How does a small protein hold on to a patch that is oily in the middle and charged around the rim? Our target, the bacterial CRISPR-associated endoribonuclease Cas2, poses that problem: its helices present aromatic and aliphatic side chains around a serine, with arginines and glutamates at the margins. We approach it with a helical minibinder of 83 residues. All structures and effects here come from computation, with no experiment behind them.

Target sequence: MPMTVVVTRDVADRYRGFLASVMPEVAPGVYVSPEVSRAVRERIWTVLSDWWATMPGGSVVMSWRDGTSAGGLGLAMLGTPPVELADLDGVLVVRRKASTPPVL

Starting binder: MSAKEKAKKFIKALRKILKLLKEKDPELYELFKNGIKRHIKKLKKLAEEGDEEALEAFIEKLLKNYGTFYDFFKAVFDKILNE

Computed backbone of the complex, before any changes:
Amino acid sequence: MPMTVVVTRDVADRYRGFLASVMPEVAPGVYVSPEVSRAVRERIWTVLSDWWATMPGGSVVMSWRDGTSAGGLGLAMLGTPPVELADLDGVLVVRRKASTPPVL
Amino acid sequence: MSAKEKAKKFIKALRKILKLLKEKDPELYELFKNGIKRHIKKLKKLAEEGDEEALEAFIEKLLKNYGTFYDFFKAVFDKILNE
């Protein structure tokens, strides 16, 4: 199974306690495991997202190998502006999307 | 209570959580089983090595982490650690 990585910053204690219970904490706020199936990864993200609705704050980024995405990179984020991955002549680049487009 | 006795009670609590999850919520069971098994292995290893300070520190880290997110987990630990 490919690696799953979660990085947290300034989140409530329940995020870090939960992630430490399901994934090895390799540095403060950094969780890495090669043993997370797609189903378990999606469940982890659902738990974090549900908590975010009522307990936002800081940021959470999850990354995994995804053969269906640009450059093979799966990304999910809470608390950061969304980004878009693009292929520029074989180089994976990151474009930042506007988080709040203008309303006319 | 000694660090080794505390570790035995903590392992008992983790095993009870696994059993209850497997019976009542197989999806949560799959989510936690590898983490709980890994923590049981490390508790046993630290107890066997005899480094009481390292064992005590690891137990306190696990109590903190497992106690942050589900009241059900905290209730199991509270019950068994107070037996």
């Amino acid at each position: 199974m490919p690696m799953t990585v979660v990085v947290t910053r300034d989140v409530a204690d329940r995020y870090r306690g939960f992630l430490a219970s399901v994934m090895p904490e390799v540095a403060p706020g950094v969780y890495v495991s090669p043993e997370v199936s797609r189903a378990v990864r999606e469940r982890i993200w659902t738990v974090l997202s549900d908590w975010w609705a009522t307990m936002p704050g800081g940021s959470v980024v999850m990354s995994w190998r995804d053969g269906t995405s640009a450059g093979g990179l799966g990304l999910a984020m809470l608390g950061t502006p969304p980004v878009e991955l693009a292929d520029l002549d074989g180089v994976l680049v990151v474009r930042r999307k506007a988080s709040t487009p203008p309303v006319l | 209570m000694s660090a080794k006795e505390k570790a035995k009670k903590f392992i008992k609590a983790l095993r009870k959580i696994l059993k209850l999850l497997k019976e009542k919520d197989p999806e949560l069971y799959e989510l936690f089983k590898n983490g709980i098994k890994r923590h049981i292995k490390k508790l046993k290893k630290l107890a066997e090595e005899g480094d009481e300070e390292a064992l005590e520190a690891f137990i306190e880290k696990l109590l903190k982490n497992y106690g942050t997110f589900y009241d059900f987990f905290k209730a199991v630990f509270d019950k068994i650690l107070n037996e």

At the outset, the binder's second helix lies against the target's Phe18, Ser21 and Val22, while its third helix and the following loop reach the target's Arg14, Gly17 and Trp51. Each trial mutates the best design so far and is compared with it. Mutated residues always belong to the binder.

## Trial 1: Positions 38 and 73

We put methionine in place of Arg38, which rests on the target's Pro24, and isoleucine in place of Phe73, which has no steady contact. The pair is predicted to destabilize the complex greatly, and no reliable pose emerges. Phe73 might support the binder's own fold, but we cannot separate the two mutations.

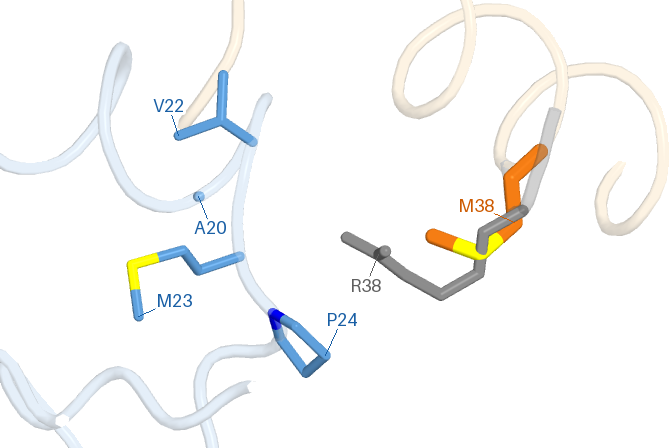
Methionine (orange) in place of Arg38 (gray), with the target's Val22, Met23 and Pro24 (blue). The close-ups each come from a single predicted structure, whose polar contacts are dashed; only those that persist from model to model count as bonds in the text.

## Trial 2: Positions 32 and 68

Next comes tryptophan in place of Phe32, which lies against the target's Phe18, Ser21 and Val22, with serine in place of Thr68, which touches the target's Asp13 and Arg14. The prediction is a severely destabilized complex with no trustworthy arrangement. Perhaps tryptophan's double ring is too bulky here.

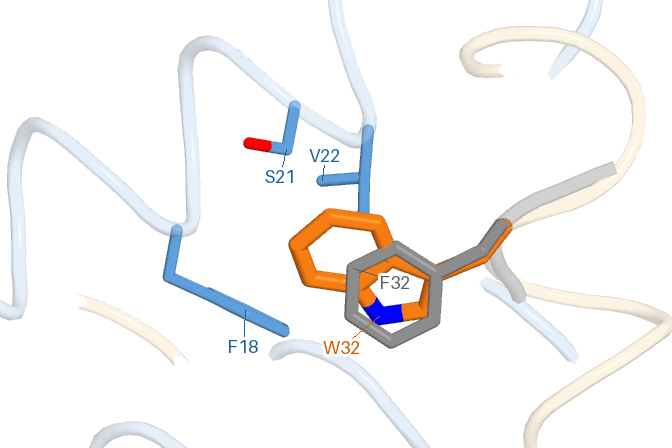
Tryptophan in place of Phe32, overlaid on the earlier pose beside the target's Phe18, Ser21 and Val22.

## Trial 3: Positions 35, 38, 66 and 70

We try alanine in place of Gly35, lysine in place of Arg38, tryptophan in place of Tyr66 and phenylalanine in place of Tyr70. On the target, Gly35 grazes Ser21, Arg38 meets Pro24, Tyr66 leans on Ser21, and Tyr70 brushes Phe18, Val47 and Trp51. Together they are predicted to destabilize the complex sharply, leaving its geometry uncertain. Crowding around the target's Ser21 is one possibility.

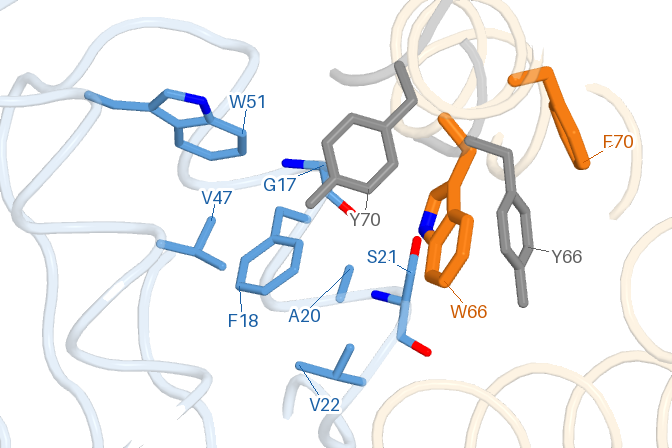
Tryptophan in place of Tyr66 and phenylalanine in place of Tyr70, overlaid on the earlier pose near the target's Phe18, Ser21 and Trp51.

## Trial 4: Positions 32 and 65

Now we have tyrosine in place of Phe32, on the target's central patch, and aspartate in place of Asn65, which sits against the target's Gly17. Modest as they look, these mutations are predicted to destabilize the complex heavily. Without a dependable pose, we have no contacts to explain why.

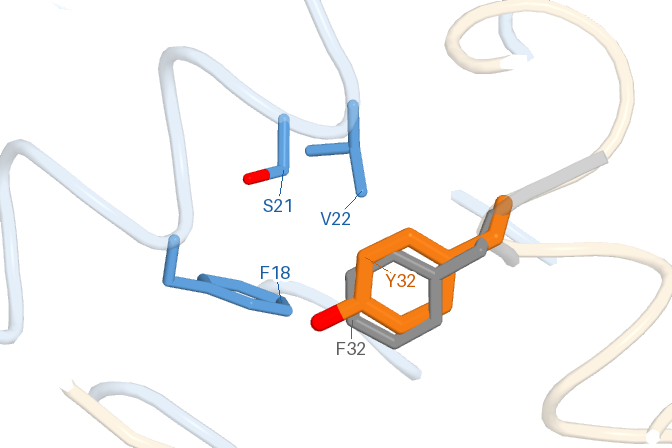
Tyrosine in place of Phe32, with the target's Phe18, Ser21 and Val22.

## Trial 5: Positions 27, 28, 38 and 70

Glu27 forms a salt bridge with the target's Arg43, which Leu28 skims. We put proline in place of Glu27 and arginine in place of Leu28, and repeat trial 3's lysine at 38 and phenylalanine at 70. A large destabilization is predicted, with no settled pose. Trading an acid for a nearby positive charge plausibly repels the target's arginine, and proline may disturb the helix.

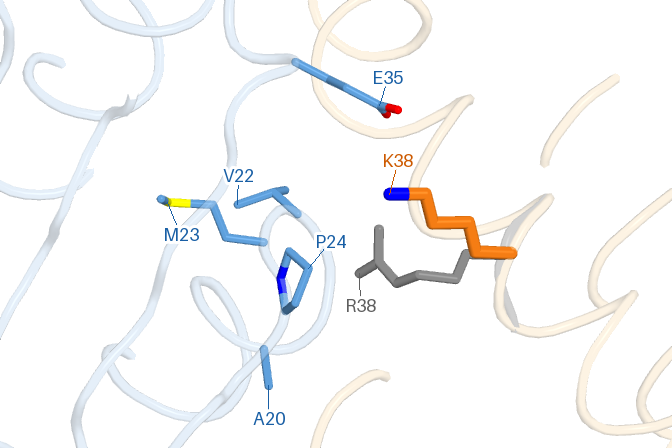
Lysine in place of Arg38, overlaid on the earlier pose near the target's Pro24 and Glu35.

## Trial 6: Positions 27, 28, 31 and 69

Facing the target's Arg43, we put asparagine in place of Glu27 and arginine in place of Leu28. We add arginine in place of Leu31, which nestles against the target's Phe18, Val22 and Ile44, and aspartate in place of Phe69. That ring covers the target's Gly17, Phe18, Ser21 and Trp51, while its backbone hydrogen-bonds to the target's Arg14.

This set is predicted to destabilize the complex drastically, and the binder finds no clear placement. Burying charges against an oily surface probably costs too much lost hydration.

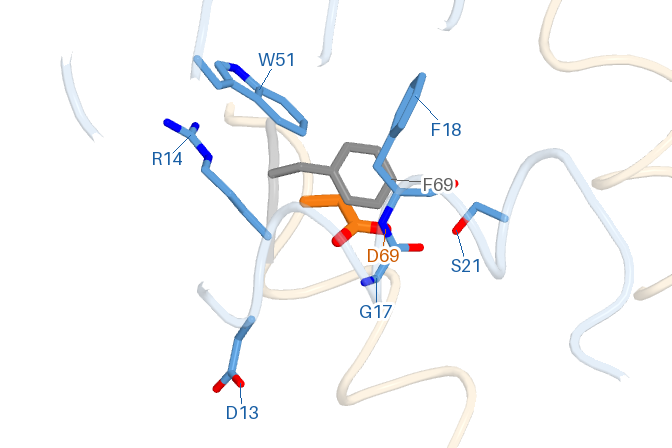
Aspartate in place of Phe69, overlaid on the earlier pose near the target's Arg14, Phe18 and Trp51.

## Trial 7: Positions 27, 34, 38 and 69

Here we have tyrosine in place of Glu27, histidine in place of Asn34, valine in place of Arg38 and isoleucine in place of Phe69. The originals meet the target's Arg43, Glu35 (faintly), Pro24 and aromatic patch, respectively. The complex is predicted to be much less stable, its pose unresolved. Losing both the acid and the flat ring may contribute.

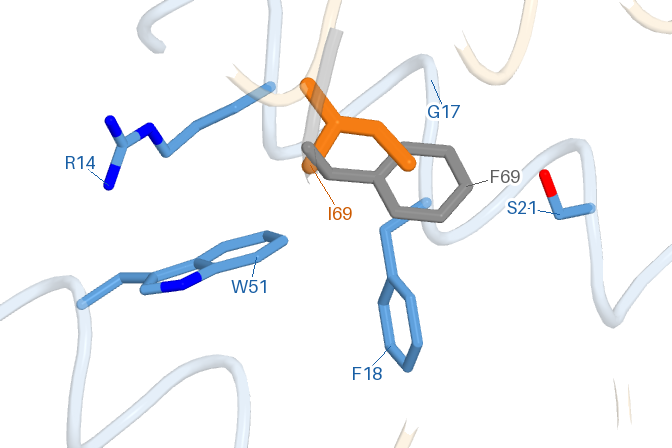
Isoleucine in place of Phe69, with the target's Phe18, Ser21 and Trp51.

## Trial 8: Positions 65 and 69

We put aspartate in place of Asn65, beside the target's Gly17, and histidine in place of Phe69, over the target's Phe18, Ser21 and Trp51. The pair is predicted to stabilize the complex and becomes the best design so far.

His69 keeps a ring against the target's Gly17, Phe18 and Trp51 and hydrogen-bonds to its Ser21. Asp65 extends its contact to the target's Ala20, although it lies near the like-charged Glu25. The binder's Tyr70 also settles onto the target's Phe18. A ring with polar nitrogens plausibly suits an aromatic patch bordered by a hydroxyl, but neither mutation is tested alone.

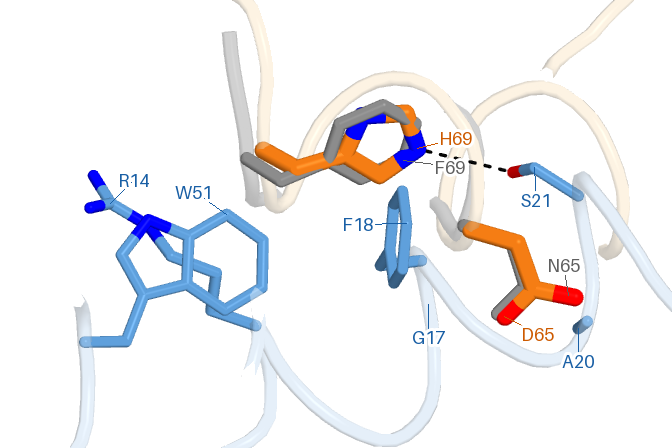
Histidine in place of Phe69 and aspartate in place of Asn65, with the target's Gly17, Phe18, Ala20, Ser21 and Trp51.

## Trial 9: Positions 16, 32, 36 and 68

We try isoleucine in place of Lys16, tyrosine in place of Phe32, methionine in place of Ile36 and serine in place of Thr68. Lys16 has no lasting contact, Phe32 covers the central patch, Ile36 grazes the target's Ser21, and Thr68 meets the target's Asp13, Arg14 and Gly17. The combination is predicted to destabilize the complex severely. No credible pose remains to show the cause.

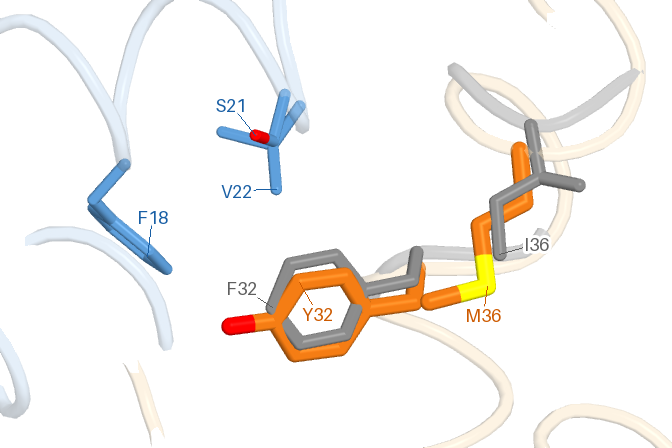
Tyrosine in place of Phe32 and methionine in place of Ile36, with the target's Phe18, Ser21 and Val22.

## Trial 10: Positions 38 and 61

Consider asparagine in place of Arg38, on the target's Pro24, and arginine in place of Lys61, which pairs with the target's Glu25. We get a large predicted destabilization. Asn38 scarcely reaches the proline, and Arg61 keeps the salt bridge but approaches the target's positive Arg16. The binder's Tyr70 also slips off the target's Phe18. Shorter reach and charge repulsion may both matter.

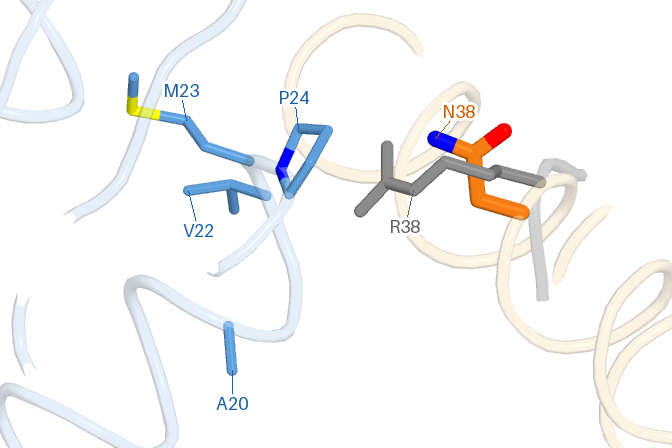
Asparagine in place of Arg38, with the target's Val22, Met23 and Pro24.

## Trial 11: Positions 27, 36, 37 and 67

We put aspartate in place of Glu27, the partner of the target's Arg43, and alanine in place of Ile36, which brushes the target's Ser21. With them come arginine in place of Lys37 and threonine in place of Gly67, neither in steady contact. These mutations are predicted to stabilize the complex, and we carry all four forward.

Asp27 preserves the salt bridge, and the other three add no direct contact. Elsewhere, the binder's His69 gains a backbone hydrogen bond to the target's Arg14, and its Tyr70 reaches the target's Trp51, though some packing by the binder's Leu31 and Thr68 is lost. The binder may be seating differently, and no single mutation can claim the credit.

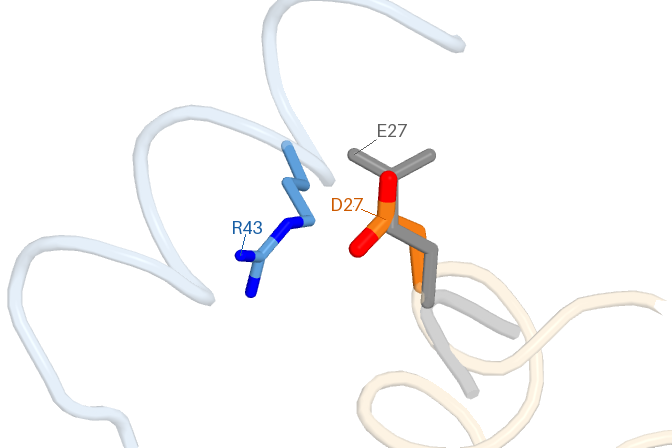
Aspartate in place of Glu27, with the target's Arg43.

## Trial 12: Positions 32, 38, 68 and 70

We try tyrosine in place of Phe32, methionine in place of Arg38, serine in place of Thr68 and asparagine in place of Tyr70. On the target, Phe32 covers the central patch, Arg38 touches Pro24 and now pairs with Glu35, Thr68 skims the helix around Arg14, and Tyr70 rests on Phe18 and Trp51.

Predicted stability is essentially unchanged, so we keep the best design so far. Tyr32 holds the same contacts, Met38 keeps the proline without the salt bridge, and Asn70 loses touch. The binder's Leu31 regains the target's Val22, perhaps compensating. Notice that three of these mutations appeared in heavily destabilized variants earlier, so context seems to matter.

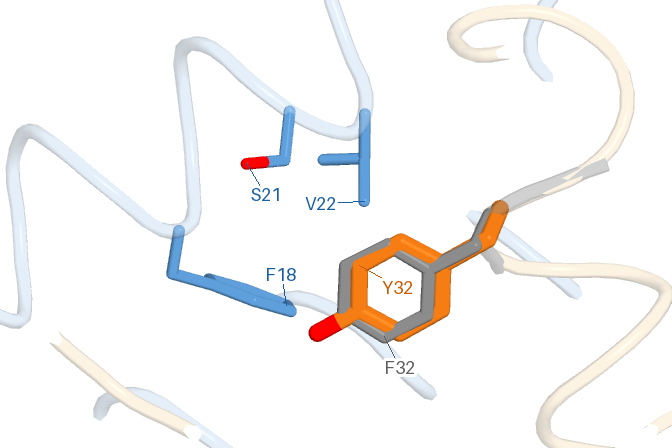
Tyrosine in place of Phe32, with the target's Phe18, Ser21 and Val22.

## Trial 13: Positions 15, 27, 32 and 36

Here we have lysine in place of Arg15, which lacks steady contact, and glutamate in place of Asp27, opposite the target's Arg43. We add tyrosine in place of Phe32 and methionine in place of Ala36, both near the target's Ser21. The set is predicted to destabilize the complex. Glu27 keeps the salt bridge but packs less closely, the binder's His69 trades its bond to the target's Ser21 for one to the Phe18 backbone, and the binder's Tyr70 leaves that phenylalanine. Small shifts may be adding up.

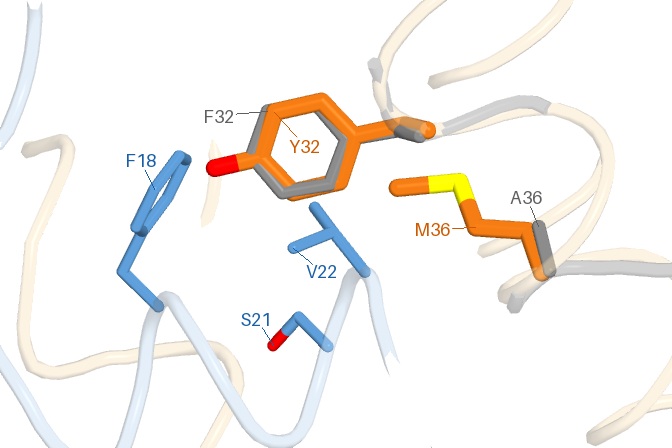
Tyrosine in place of Phe32 and methionine in place of Ala36, with the target's Phe18, Ser21 and Val22.

## Trial 14: Positions 38, 58, 68 and 70

We repeat trial 12's methionine at 38, serine at 68 and asparagine at 70, now with leucine in place of Phe58, which has no regular target contact. The complex is predicted to be about as stable as before, and the mutations are set aside. Again the salt bridge at 38 and the packing at 70 disappear, suggesting that both are dispensable in this setting.

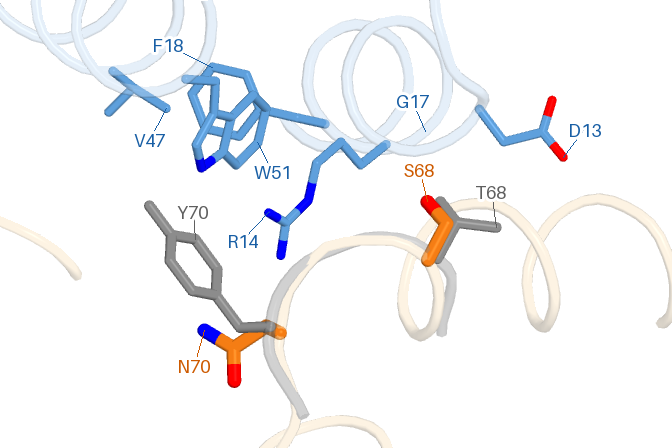
Serine in place of Thr68 and asparagine in place of Tyr70, with the target's Arg14, Phe18 and Trp51.

## Trial 15: Positions 32, 34, 35 and 70

We put threonine in place of Phe32, lysine in place of Asn34, tyrosine in place of Gly35 and valine in place of Tyr70. Both original rings contact the target's Phe18, while Asn34 and Gly35 graze its Glu35 and Ser21, respectively. Severe destabilization is predicted, with no convincing pose. Threonine may leave a hollow at 32, while tyrosine may not fit where glycine sat.

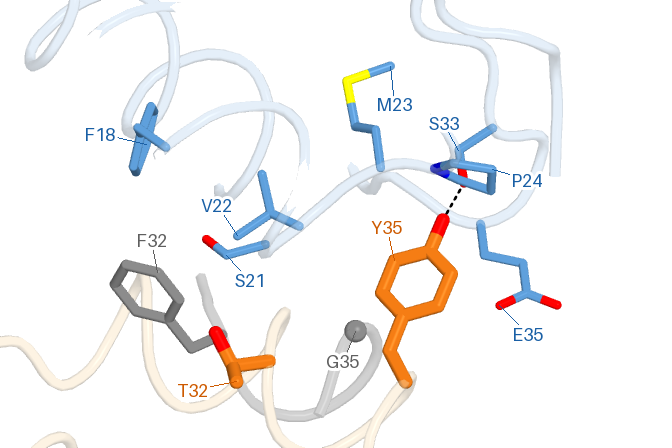
Tyrosine in place of Gly35 and threonine in place of Phe32, with the target's Phe18, Ser21, Val22 and Pro24.

## Trial 16: Positions 41 and 77

Take arginine in place of Lys41 and valine in place of Phe77, neither of which steadily touches the target. They are predicted to leave stability about where it was, and we do not keep them. The new side chains also stay clear of the target, which probably explains the indifference.

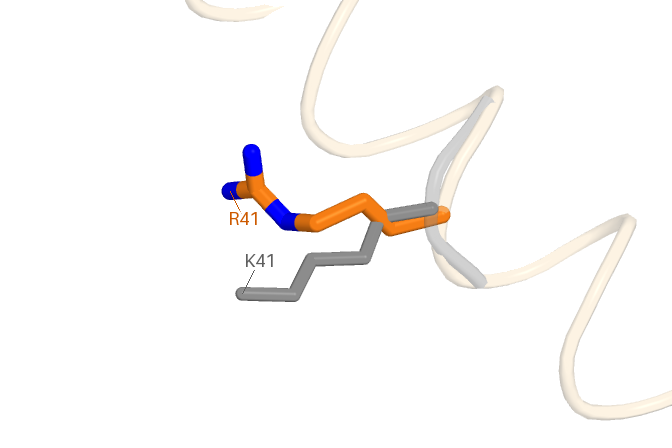
Arginine in place of Lys41, with no target residue close enough to draw.

## Trial 17: Positions 61 and 66

We try tryptophan in place of Lys61, the partner of the target's Glu25, and leucine in place of Tyr66, which leans on the target's Ser21. The pair is predicted to destabilize the complex greatly, leaving no reliable pose. Tryptophan cannot form the salt bridge and leucine lacks the flat ring, so either loss could be responsible.

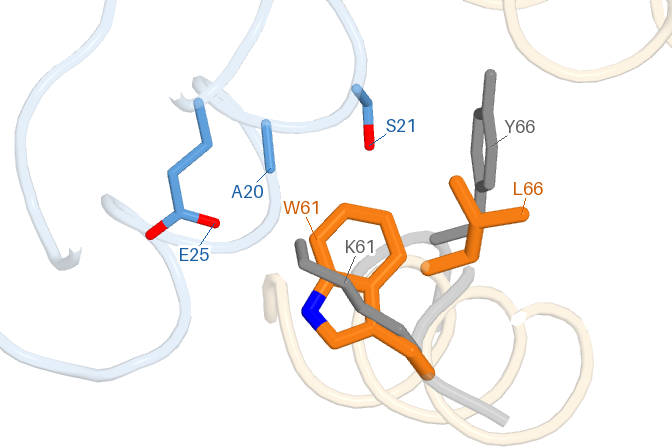
Tryptophan in place of Lys61 and leucine in place of Tyr66, overlaid on the earlier pose near the target's Ala20, Ser21 and Glu25.

## What this target wants

The overall best design comes from trial 11 and includes the mutations of trial 8. Its complex is confidently modelled and predicted to be far more stable than the starting one.

Final binder: MSAKEKAKKFIKALRKILKLLKEKDPDLYELFKNGARRHIKKLKKLAEEGDEEALEAFIEKLLKDYTTHYDFFKAVFDKILNE

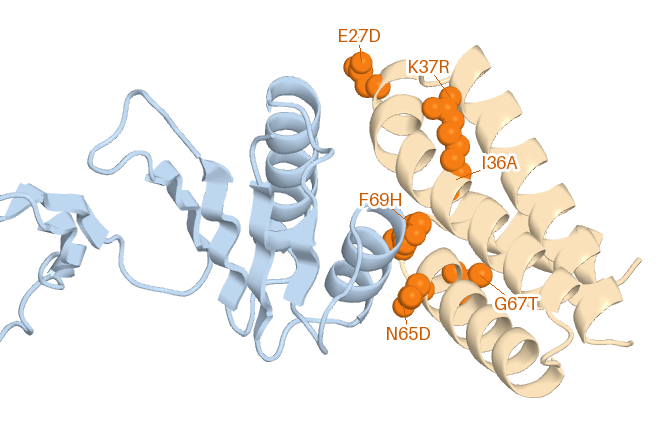
The final complex, with the target pale blue, the binder pale orange and side chains that differ from the start as orange spheres.

In the middle, the predictions favor a hydrophobic Leu31 and a single aromatic ring at binder position 32, both against the target's Phe18. They favor histidine at 69, which packs on the target's Phe18 and Trp51 while hydrogen-bonding to its Ser21. The binder's Asp65 and Tyr66 cover the neighboring Gly17, Ala20 and Ser21 of the target.

Around the rim, they favor an acid at 27, aspartate in the best design, for the target's Arg43, lysine at 61 for its Glu25, and a long side chain at 38 for its Pro24. Binder positions 68 and 70 appear more forgiving.

They argue against charges at 31 or 69, a much larger or smaller residue at 32, and bulk at 35. Because every trial combines mutations, these preferences remain inferences for experiment to test.